User: The target is a DUF2284 domain-containing protein from Bacillota: MLIEKIINMVDECGFDEHMEIETKDIIFTDDVIGQCLKCPNSGKNYACPPFSGDLEANKSRVLKYSNAMIVNKIMAMPDTREGWENQMKESRARISRLRKELKELPVEVRTGGGCDLCPKCAVLTNEPCRHPEQIRYSMEGSGMDICAMALKLGMTYNAGERGLGYFYMILY

The starting minibinder is: MSSQEKAEKLEHILHILEKAGEKDKAEKVRDLIEKIRAGEYEITDEEFDQLLQVAKVVPLENEKISGNIMMSIF

This is the structural model for those sequences.
Amino acid sequence: MLIEKIINMVDECGFDEHMEIETKDIIFTDDVIGQCLKCPNSGKNYACPPFSGDLEANKSRVLKYSNAMIVNKIMAMPDTREGWENQMKESRARISRLRKELKELPVEVRTGGGCDLCPKCAVLTNEPCRHPEQIRYSMEGSGMDICAMALKLGMTYNAGERGLGYFYMILY
Amino acid sequence: MSSQEKAEKLEHILHILEKAGEKDKAEKVRDLIEKIRAGEYEITDEEFDQLLQVAKVVPLENEKISGNIMMSIF
């Protein structure tokens, strides 16, 4: 079963929580897209607003899949800059491993931030995207209200001193 | 990391402070970014680390700040 394969890989990659929903139940809001337009990455990446499009364009891309797995890693807040940099490196390695383990499955993996497929996004030199069929769209940049979904599903979004949620989505 | 590269990361700190409603701190960071971008100020590693410490407490006081948002600084 596809879902069992995905769960096995999520568990092997060391994630703490996962919840399965139908894509039609993803909470999309204009407020989240509006906040992403104010983000420093806005206009600097084809996966970010305005290039990612309006709410309907983002819904359409997501609704091509029937199912979503919301995945979370809970990590304690570091005390130092080096700690945060190490946590970022660890998080990047974890998602890279997840993408590698899932690459032969008919799924799409999303996280936060812009598309990282190219070392430097073509938009920065005012050129068309080099891989328009492979843009790595983000959750929040697509208008997904992760905080609201985490609350509704009982997932750990922000536990204060005990740690912060680092969220991912697998569309399948 | 150059001061211009630090200014890029400070833009993310500014965004977090604005989301949290930390208006006075956001204004100070905005002014600092402007000076760095204009070449009028060179921010030290120590000053940058202090600003990271300011951003660190925001998730403790604002439950809408996740790890994904904090990771944008780095």
């Amino acid at each position: 079963m596809l879902i069992e394969k995905i769960i096995n890989m999520v568990d092997e990659c060391g994630f703490d929580e996962h919840m399965e929903i139908e894509t039609k139940d993803i909470i999309f809001t204009d407020d989240v897209i509006g906040q992403c337009l104010k983000c420093p990455n806005s206009g600097k990446n084809y996966a970010c607003p305005p290039f990612s499009g309006d709410l309907e364009a983002n819904k359409s891309r997501v609704l091509k899949y029937s199912n979503a797995m919301i995945v979370n890693k809970i990590m304690a807040m570091p005390d130092t800059r080096e700690g945060w940099e190490n946590q970022m490196k660890e998080s990047r390695a974890r998602i890279s491993r997840l993408r590698k383990e899932l690459k032969e499955l008919p799924v799409e993996v999303r996280t936060g931030g812009g598309c990282d497929l190219c070392p430097k996004c073509a938009v920065l030199t005012n050129e068309p995207c080099r891989h328009p069929e492979q843009i790595r769209y983000s959750m929040e940049g697509s208008g997904m209200d992760i905080c609201a979904m985490a609350l509704k599903l009982g997932m750990t979004y922000n536990a204060g001193e005990r740690g912060l949620g680092y969220f991912y989505m697998i569309l399948y | 990391m150059s001061s211009q590269e630090k200014a890029e990361k400070l833009e993310h700190i500014l965004h977090i402070l604005e989301k949290a409603g930390e208006k006075d701190k956001a204004e100070k960071v905005r002014d600092l970014i402007e000076k760095i971008r204009a070449g009028e100020y060179e921010i030290t590693d120590e000053e940058f680390d202090q600003l990271l410490q300011v951003a660190k407490v925001v998730p403790l006081e604002n439950e809408k700040i996740s790890g994904n948002i904090m990771m944008s600084i780095f």

Advisor: All structures and binding effects discussed here are computed, not measured.

User: What does L52A+K64P+M70R+F74N do to the binder?

Advisor: It ranks far worse, with no reliable pose. Binder L52 packed against target R81, M70 and F74 against W84, and K64's backbone hydrogen-bonded to Y157. Losing hydrophobic bulk and stiffening the loop could both hurt, but these effects cannot be separated.

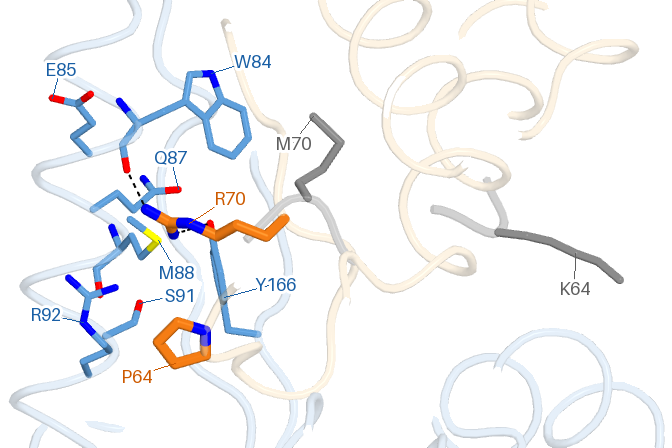
M70R and K64P with target W84, M88 and Y166, showing old side chains in gray, new ones in orange and target residues in blue. Only one of the repeated predictions is pictured each time, with dashes for its possible hydrogen bonds; a bond that most other predictions lack is treated as absent in the text.

User: And I65S alone?

Advisor: The mutant is predicted to bind far worse and has no dependable pose. I65 hydrogen-bonded to target N158 through its backbone, which serine also has, so the isoleucine side chain may be holding the loop in shape.

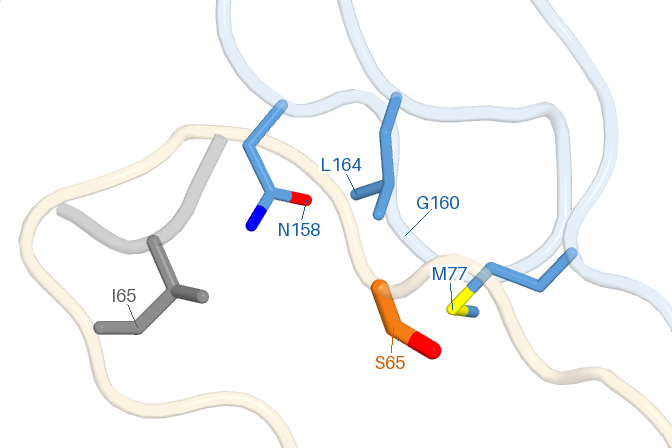
I65S overlaid on the baseline pose, with target M77, N158 and L164.

User: What about D49Y+K56M+N62T+S66I?

Advisor: The calculation strongly disfavors it, and its placement is uncertain. Tyrosine cannot replace D49's salt bridge to target R81. However, N62 bonded to target N158, S66 rested on Y157 and K56 grazed M77, so the cause may lie elsewhere.

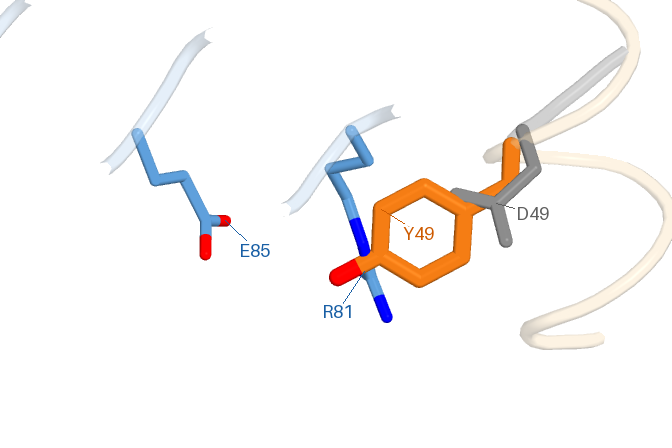
D49Y overlaid on the baseline pose, with target R81 and E85.

User: How does D49S+L60F fare?

Advisor: It ranks worse, again without a trustworthy pose. Serine gives up the charge pairing with target R81, while phenylalanine may fit poorly where L60 lay against target M77, G160 and E161.

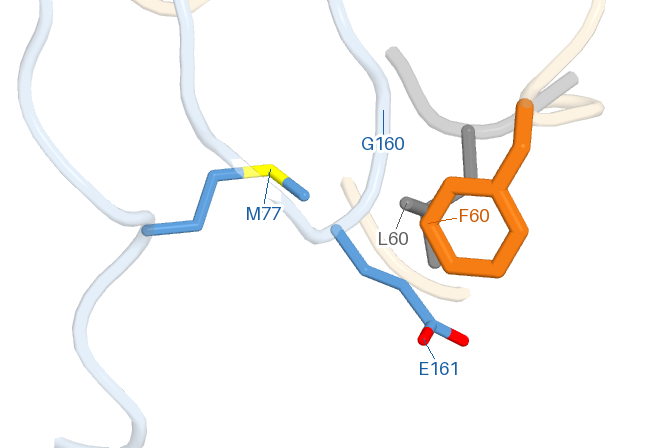
L60F overlaid on the baseline pose, with target M77, G160 and E161.

User: And H15L+I69V?

Advisor: This pair is inferior by the score, with no settled pose. In the binder's first helix, H15 packed against target K38, C39 and P40, whereas I69 only brushed Y157. That makes H15L the likelier cause, though it is not isolated.

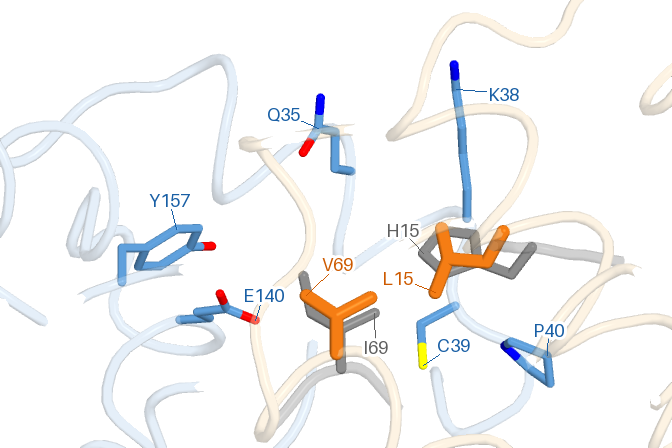
H15L and I69V with target K38, C39, P40 and Y157.

User: What happens with L60K+E63P+K64F+I69L?

Advisor: It ranks better and becomes the baseline. K60 keeps leucine's packing on target M77 and adds a salt bridge to D79, suggesting that a long, positive side chain suits this acidic patch. P63 and F64 barely reach the target, position 64 loses its backbone bond to Y157, and L69 makes no lasting contact. Elsewhere, binder E11 gains target K44 and binder M71 gains R92. The credit belongs to the set.

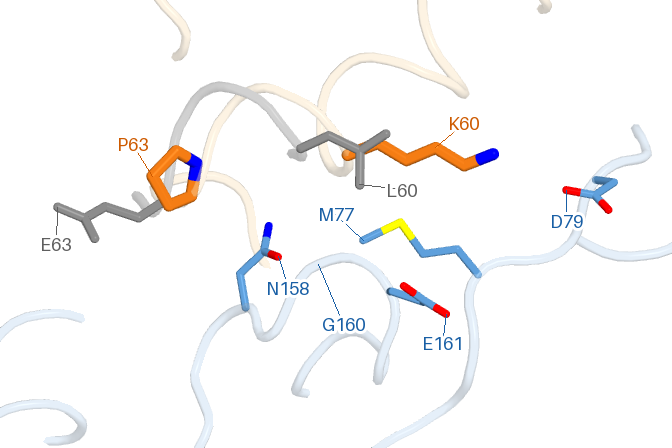
L60K and E63P with target M77, D79, N158 and E161.

User: What about I65T?

Advisor: It is predicted to bind far worse, with no reliable pose. Threonine is branched like isoleucine, but smaller and polar. As with serine, the loop that bonds to target N158 may lose hydrophobic support.

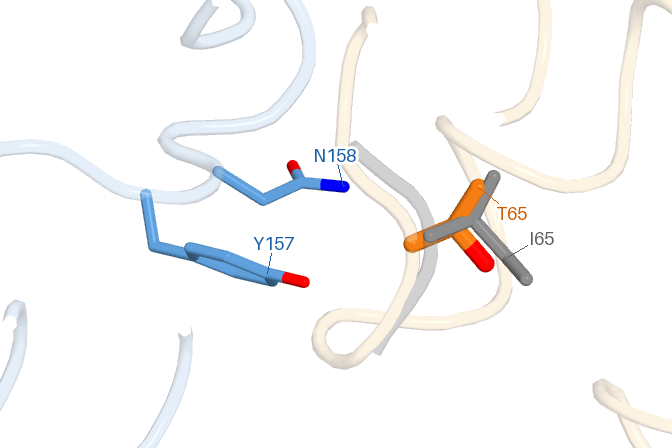
I65T with target Y157 and N158.

User: And V57E?

Advisor: The calculation strongly favors it, making it the new baseline. Neither residue steadily touches the target from this spot in the third helix, and binder P59 and M71 even lose contacts with target L164 and R92. The contacts do not explain the gain, though glutamate generally suits a helix better than valine.

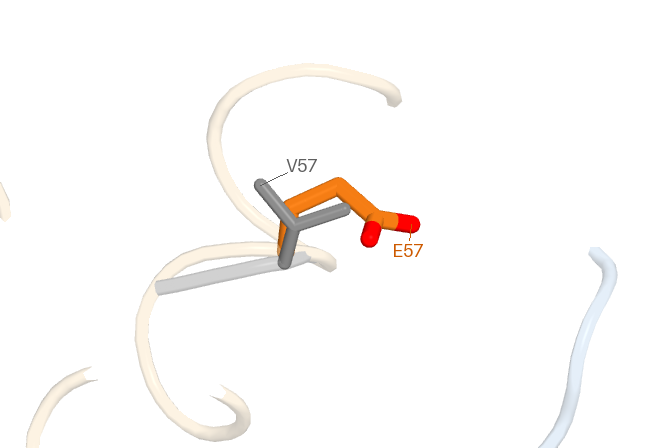
V57E, with no target residue close enough to draw.

User: How about K19R+L52H+P59G+K60R?

Advisor: This mutant ranks far worse. H52 loses leucine's contact with target R81, and G59 keeps the backbone bond to N158 but loses proline's packing on M77 and W84. R60 pairs with target D79 instead of E161, while R19 hardly reaches the target. Lost packing is a plausible cause, as is the loss of binder D49's salt bridge.

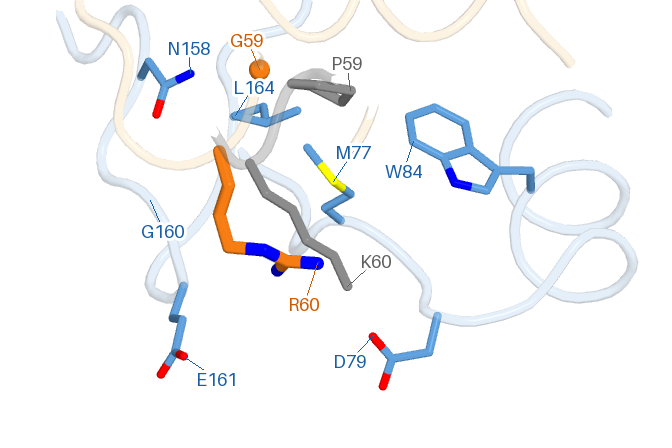
K60R and P59G with target M77, D79, W84 and E161.

User: What does S66I+F74L do?

Advisor: It is far inferior by the score. I66 extends serine's contact with target Y157 to I146, C147 and F167. L74 holds target W84 and picks up M88, but loses R81 and E85, and binder L52 also leaves R81. Extra packing in the loop evidently does not guarantee a gain.

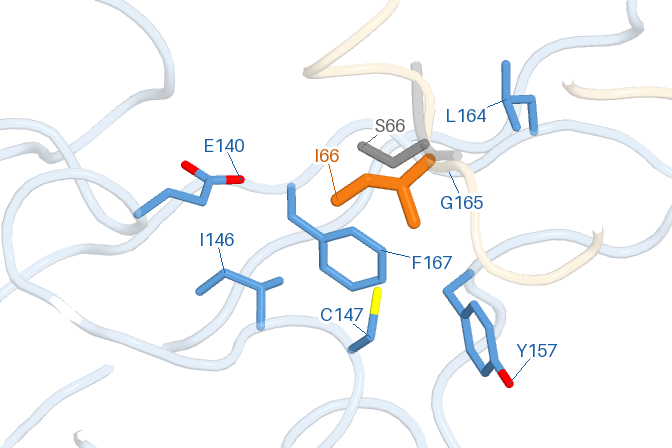
S66I with target I146, C147, Y157 and F167.

User: And P59M+F64K?

Advisor: It is predicted to bind better and is carried forward as the baseline. M59 keeps proline's contacts with target M77, W84 and N158 and adds L164, so flexible methionine may fill this hydrophobic patch more fully. The restored K64 packs on target C147, which phenylalanine only grazed. Binder D45, F48 and D49 also gain contacts with target R81. Neither edit is tested alone.

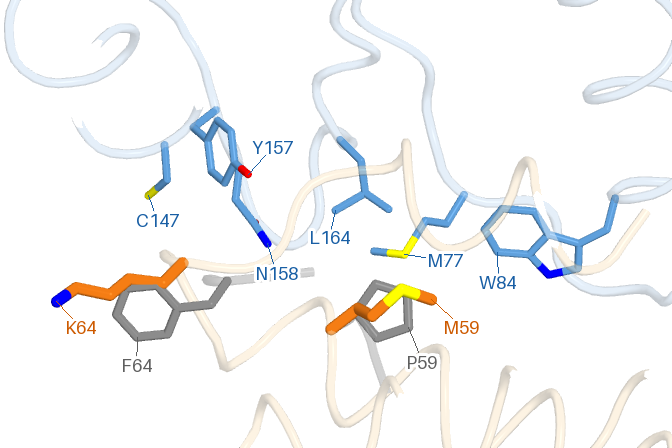
P59M and F64K with target M77, W84, C147 and L164.

User: What about S66K+M71R?

Advisor: It ranks worse. K66 keeps target Y157 and adds F167 and a salt bridge to E140. R71 retains target M88 but exchanges methionine's packing on Y166 for hydrogen bonds to S91, T111 and Y168. Binder N68 stops packing on F167. The new polar bonds may not repay the cost of shielding charges from water.

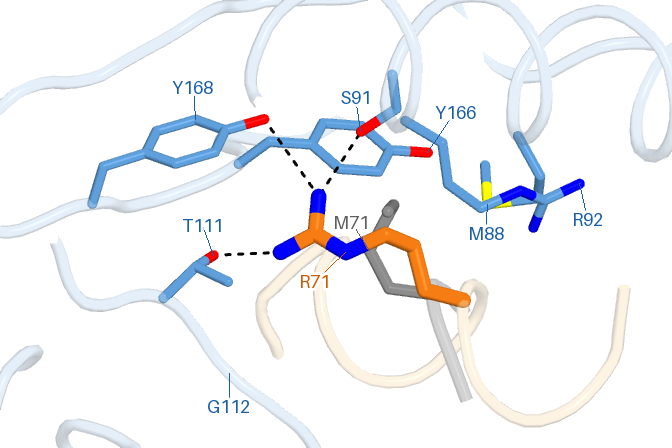
M71R with target M88, S91, T111, Y166 and Y168.

User: And E11D?

Advisor: It ranks about the same, so the baseline keeps E11. Both acids pack against target P40, suggesting that this contact tolerates a shorter side chain.

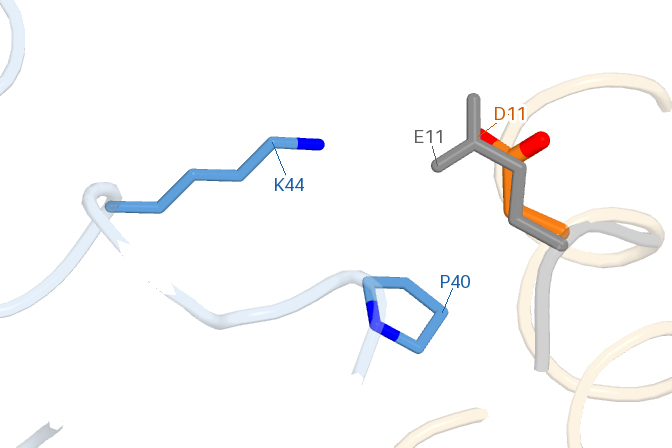
E11D with target P40 and K44.

User: How does F48E+D49R+K56Y+I65Q fare?

Advisor: The calculation heavily disfavors it. E48 adds a salt bridge to target R81, but R49 loses one and puts a like charge nearby. Y56 trades lysine's bridge to target D79 for packing on W84 and L164. Q65's backbone bonds to target Y157 instead of N158, as does binder M59's. That shift fits a structural role for I65, although any of the edits could contribute.

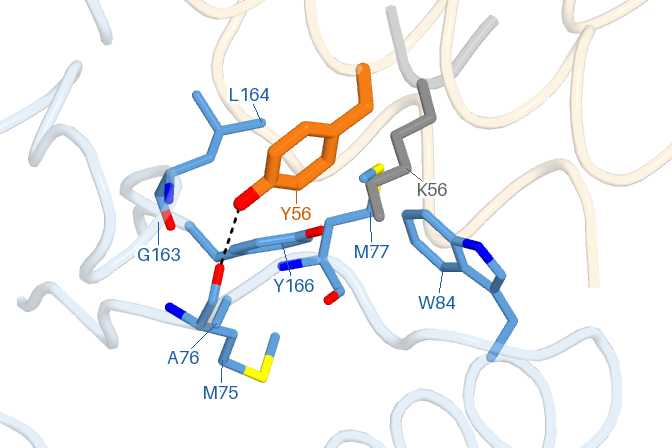
K56Y with target M75, M77, W84 and L164.

User: What about D49N+N68Y+M70L+F74S?

Advisor: It is predicted to bind far worse. N49 reaches target R81's backbone but forms no salt bridge. Y68 abandons asparagine's contacts with target Y166 and F167 for G112 and E140. L70 stays on target W84, while S74 loses phenylalanine's packing on R81, W84, E85 and M88. Several anchors disappear together, which probably explains the drop.

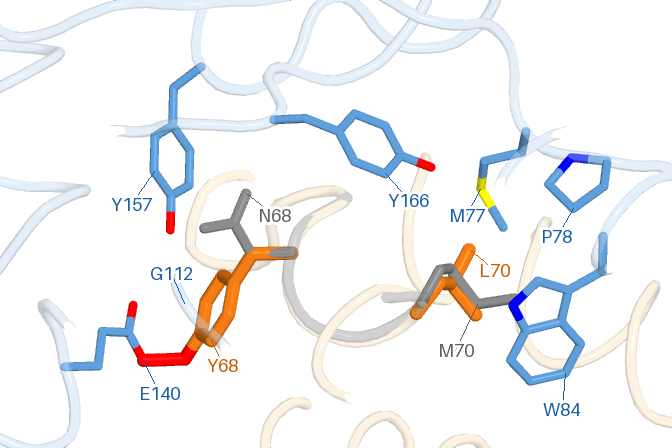
N68Y and M70L with target W84, G112, E140 and Y166.

User: And K64E?

Advisor: The ranking is essentially unchanged, and K64 stays. Glutamate packs on target C147 as lysine does, so the sign of the charge seems to matter little here.

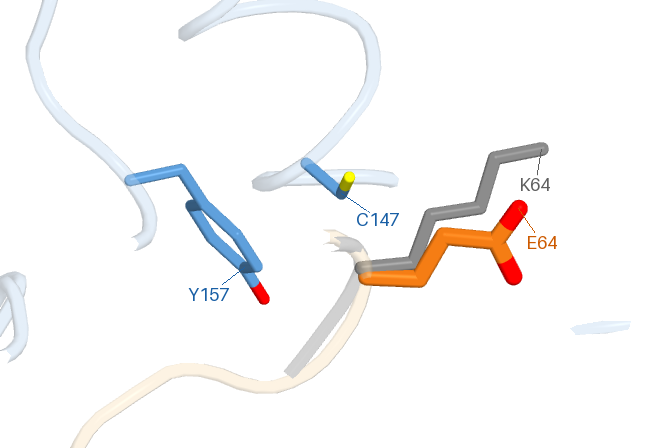
K64E with target C147 and Y157.

User: What does M1W+M59F+N62F+M70L do?

Advisor: It ranks far worse. W1 engages target R81 and E85, where methionine barely reached R81. F62 keeps the backbone bond to target N158, and L70 adds L164 to its W84 contact. F59 retains target M77 and N158 but loses W84 and L164, perhaps because a rigid ring fits less well, though that edit is not isolated.

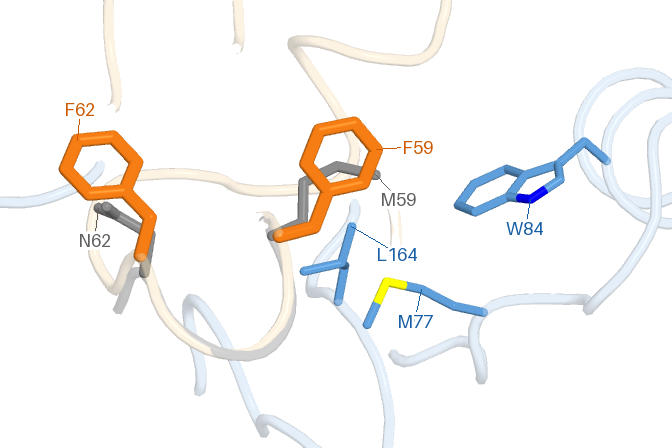
M59F and N62F with target M77, W84 and L164.

User: Which design is best overall?

Advisor: The baseline carrying V57E+P59M+L60K+E63P+I69L ranks far better than the start and has a confidently predicted interface: MSSQEKAEKLEHILHILEKAGEKDKAEKVRDLIEKIRAGEYEITDEEFDQLLQVAKEVMKENPKISGNLMMSIF

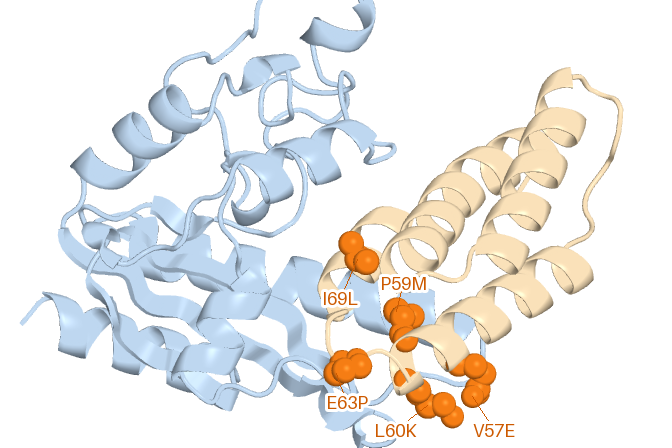
The final complex, with the target pale blue, the binder pale orange and side chains that differ from the start as orange spheres.

User: What does this target want from a binder?

Advisor: The predictions favor hydrophobic side chains at binder L52, M59, M70, M71 and F74, covering target M77, W84, M88, L164 and Y166. They also favor complementary charges: binder D45 and D49 against target R81, and binder K56 and K60 against target D79 and E161. Binder H15 rests on target C39 and P40, and N68 bonds to target F167's backbone. These preferences are inferred from contacts and combined edits.

Single edits give firmer evidence. The calculation favors keeping I65, in the loop whose backbone bonds to target N158, and prefers glutamate to valine at 57, away from the interface. Position 11 accepts either acid, and 64 either charge.

The predictions argue against polar replacements at 65, and against combinations that remove the acid at 49, shrink 52 or 74, or enlarge 66, even when new contacts appear.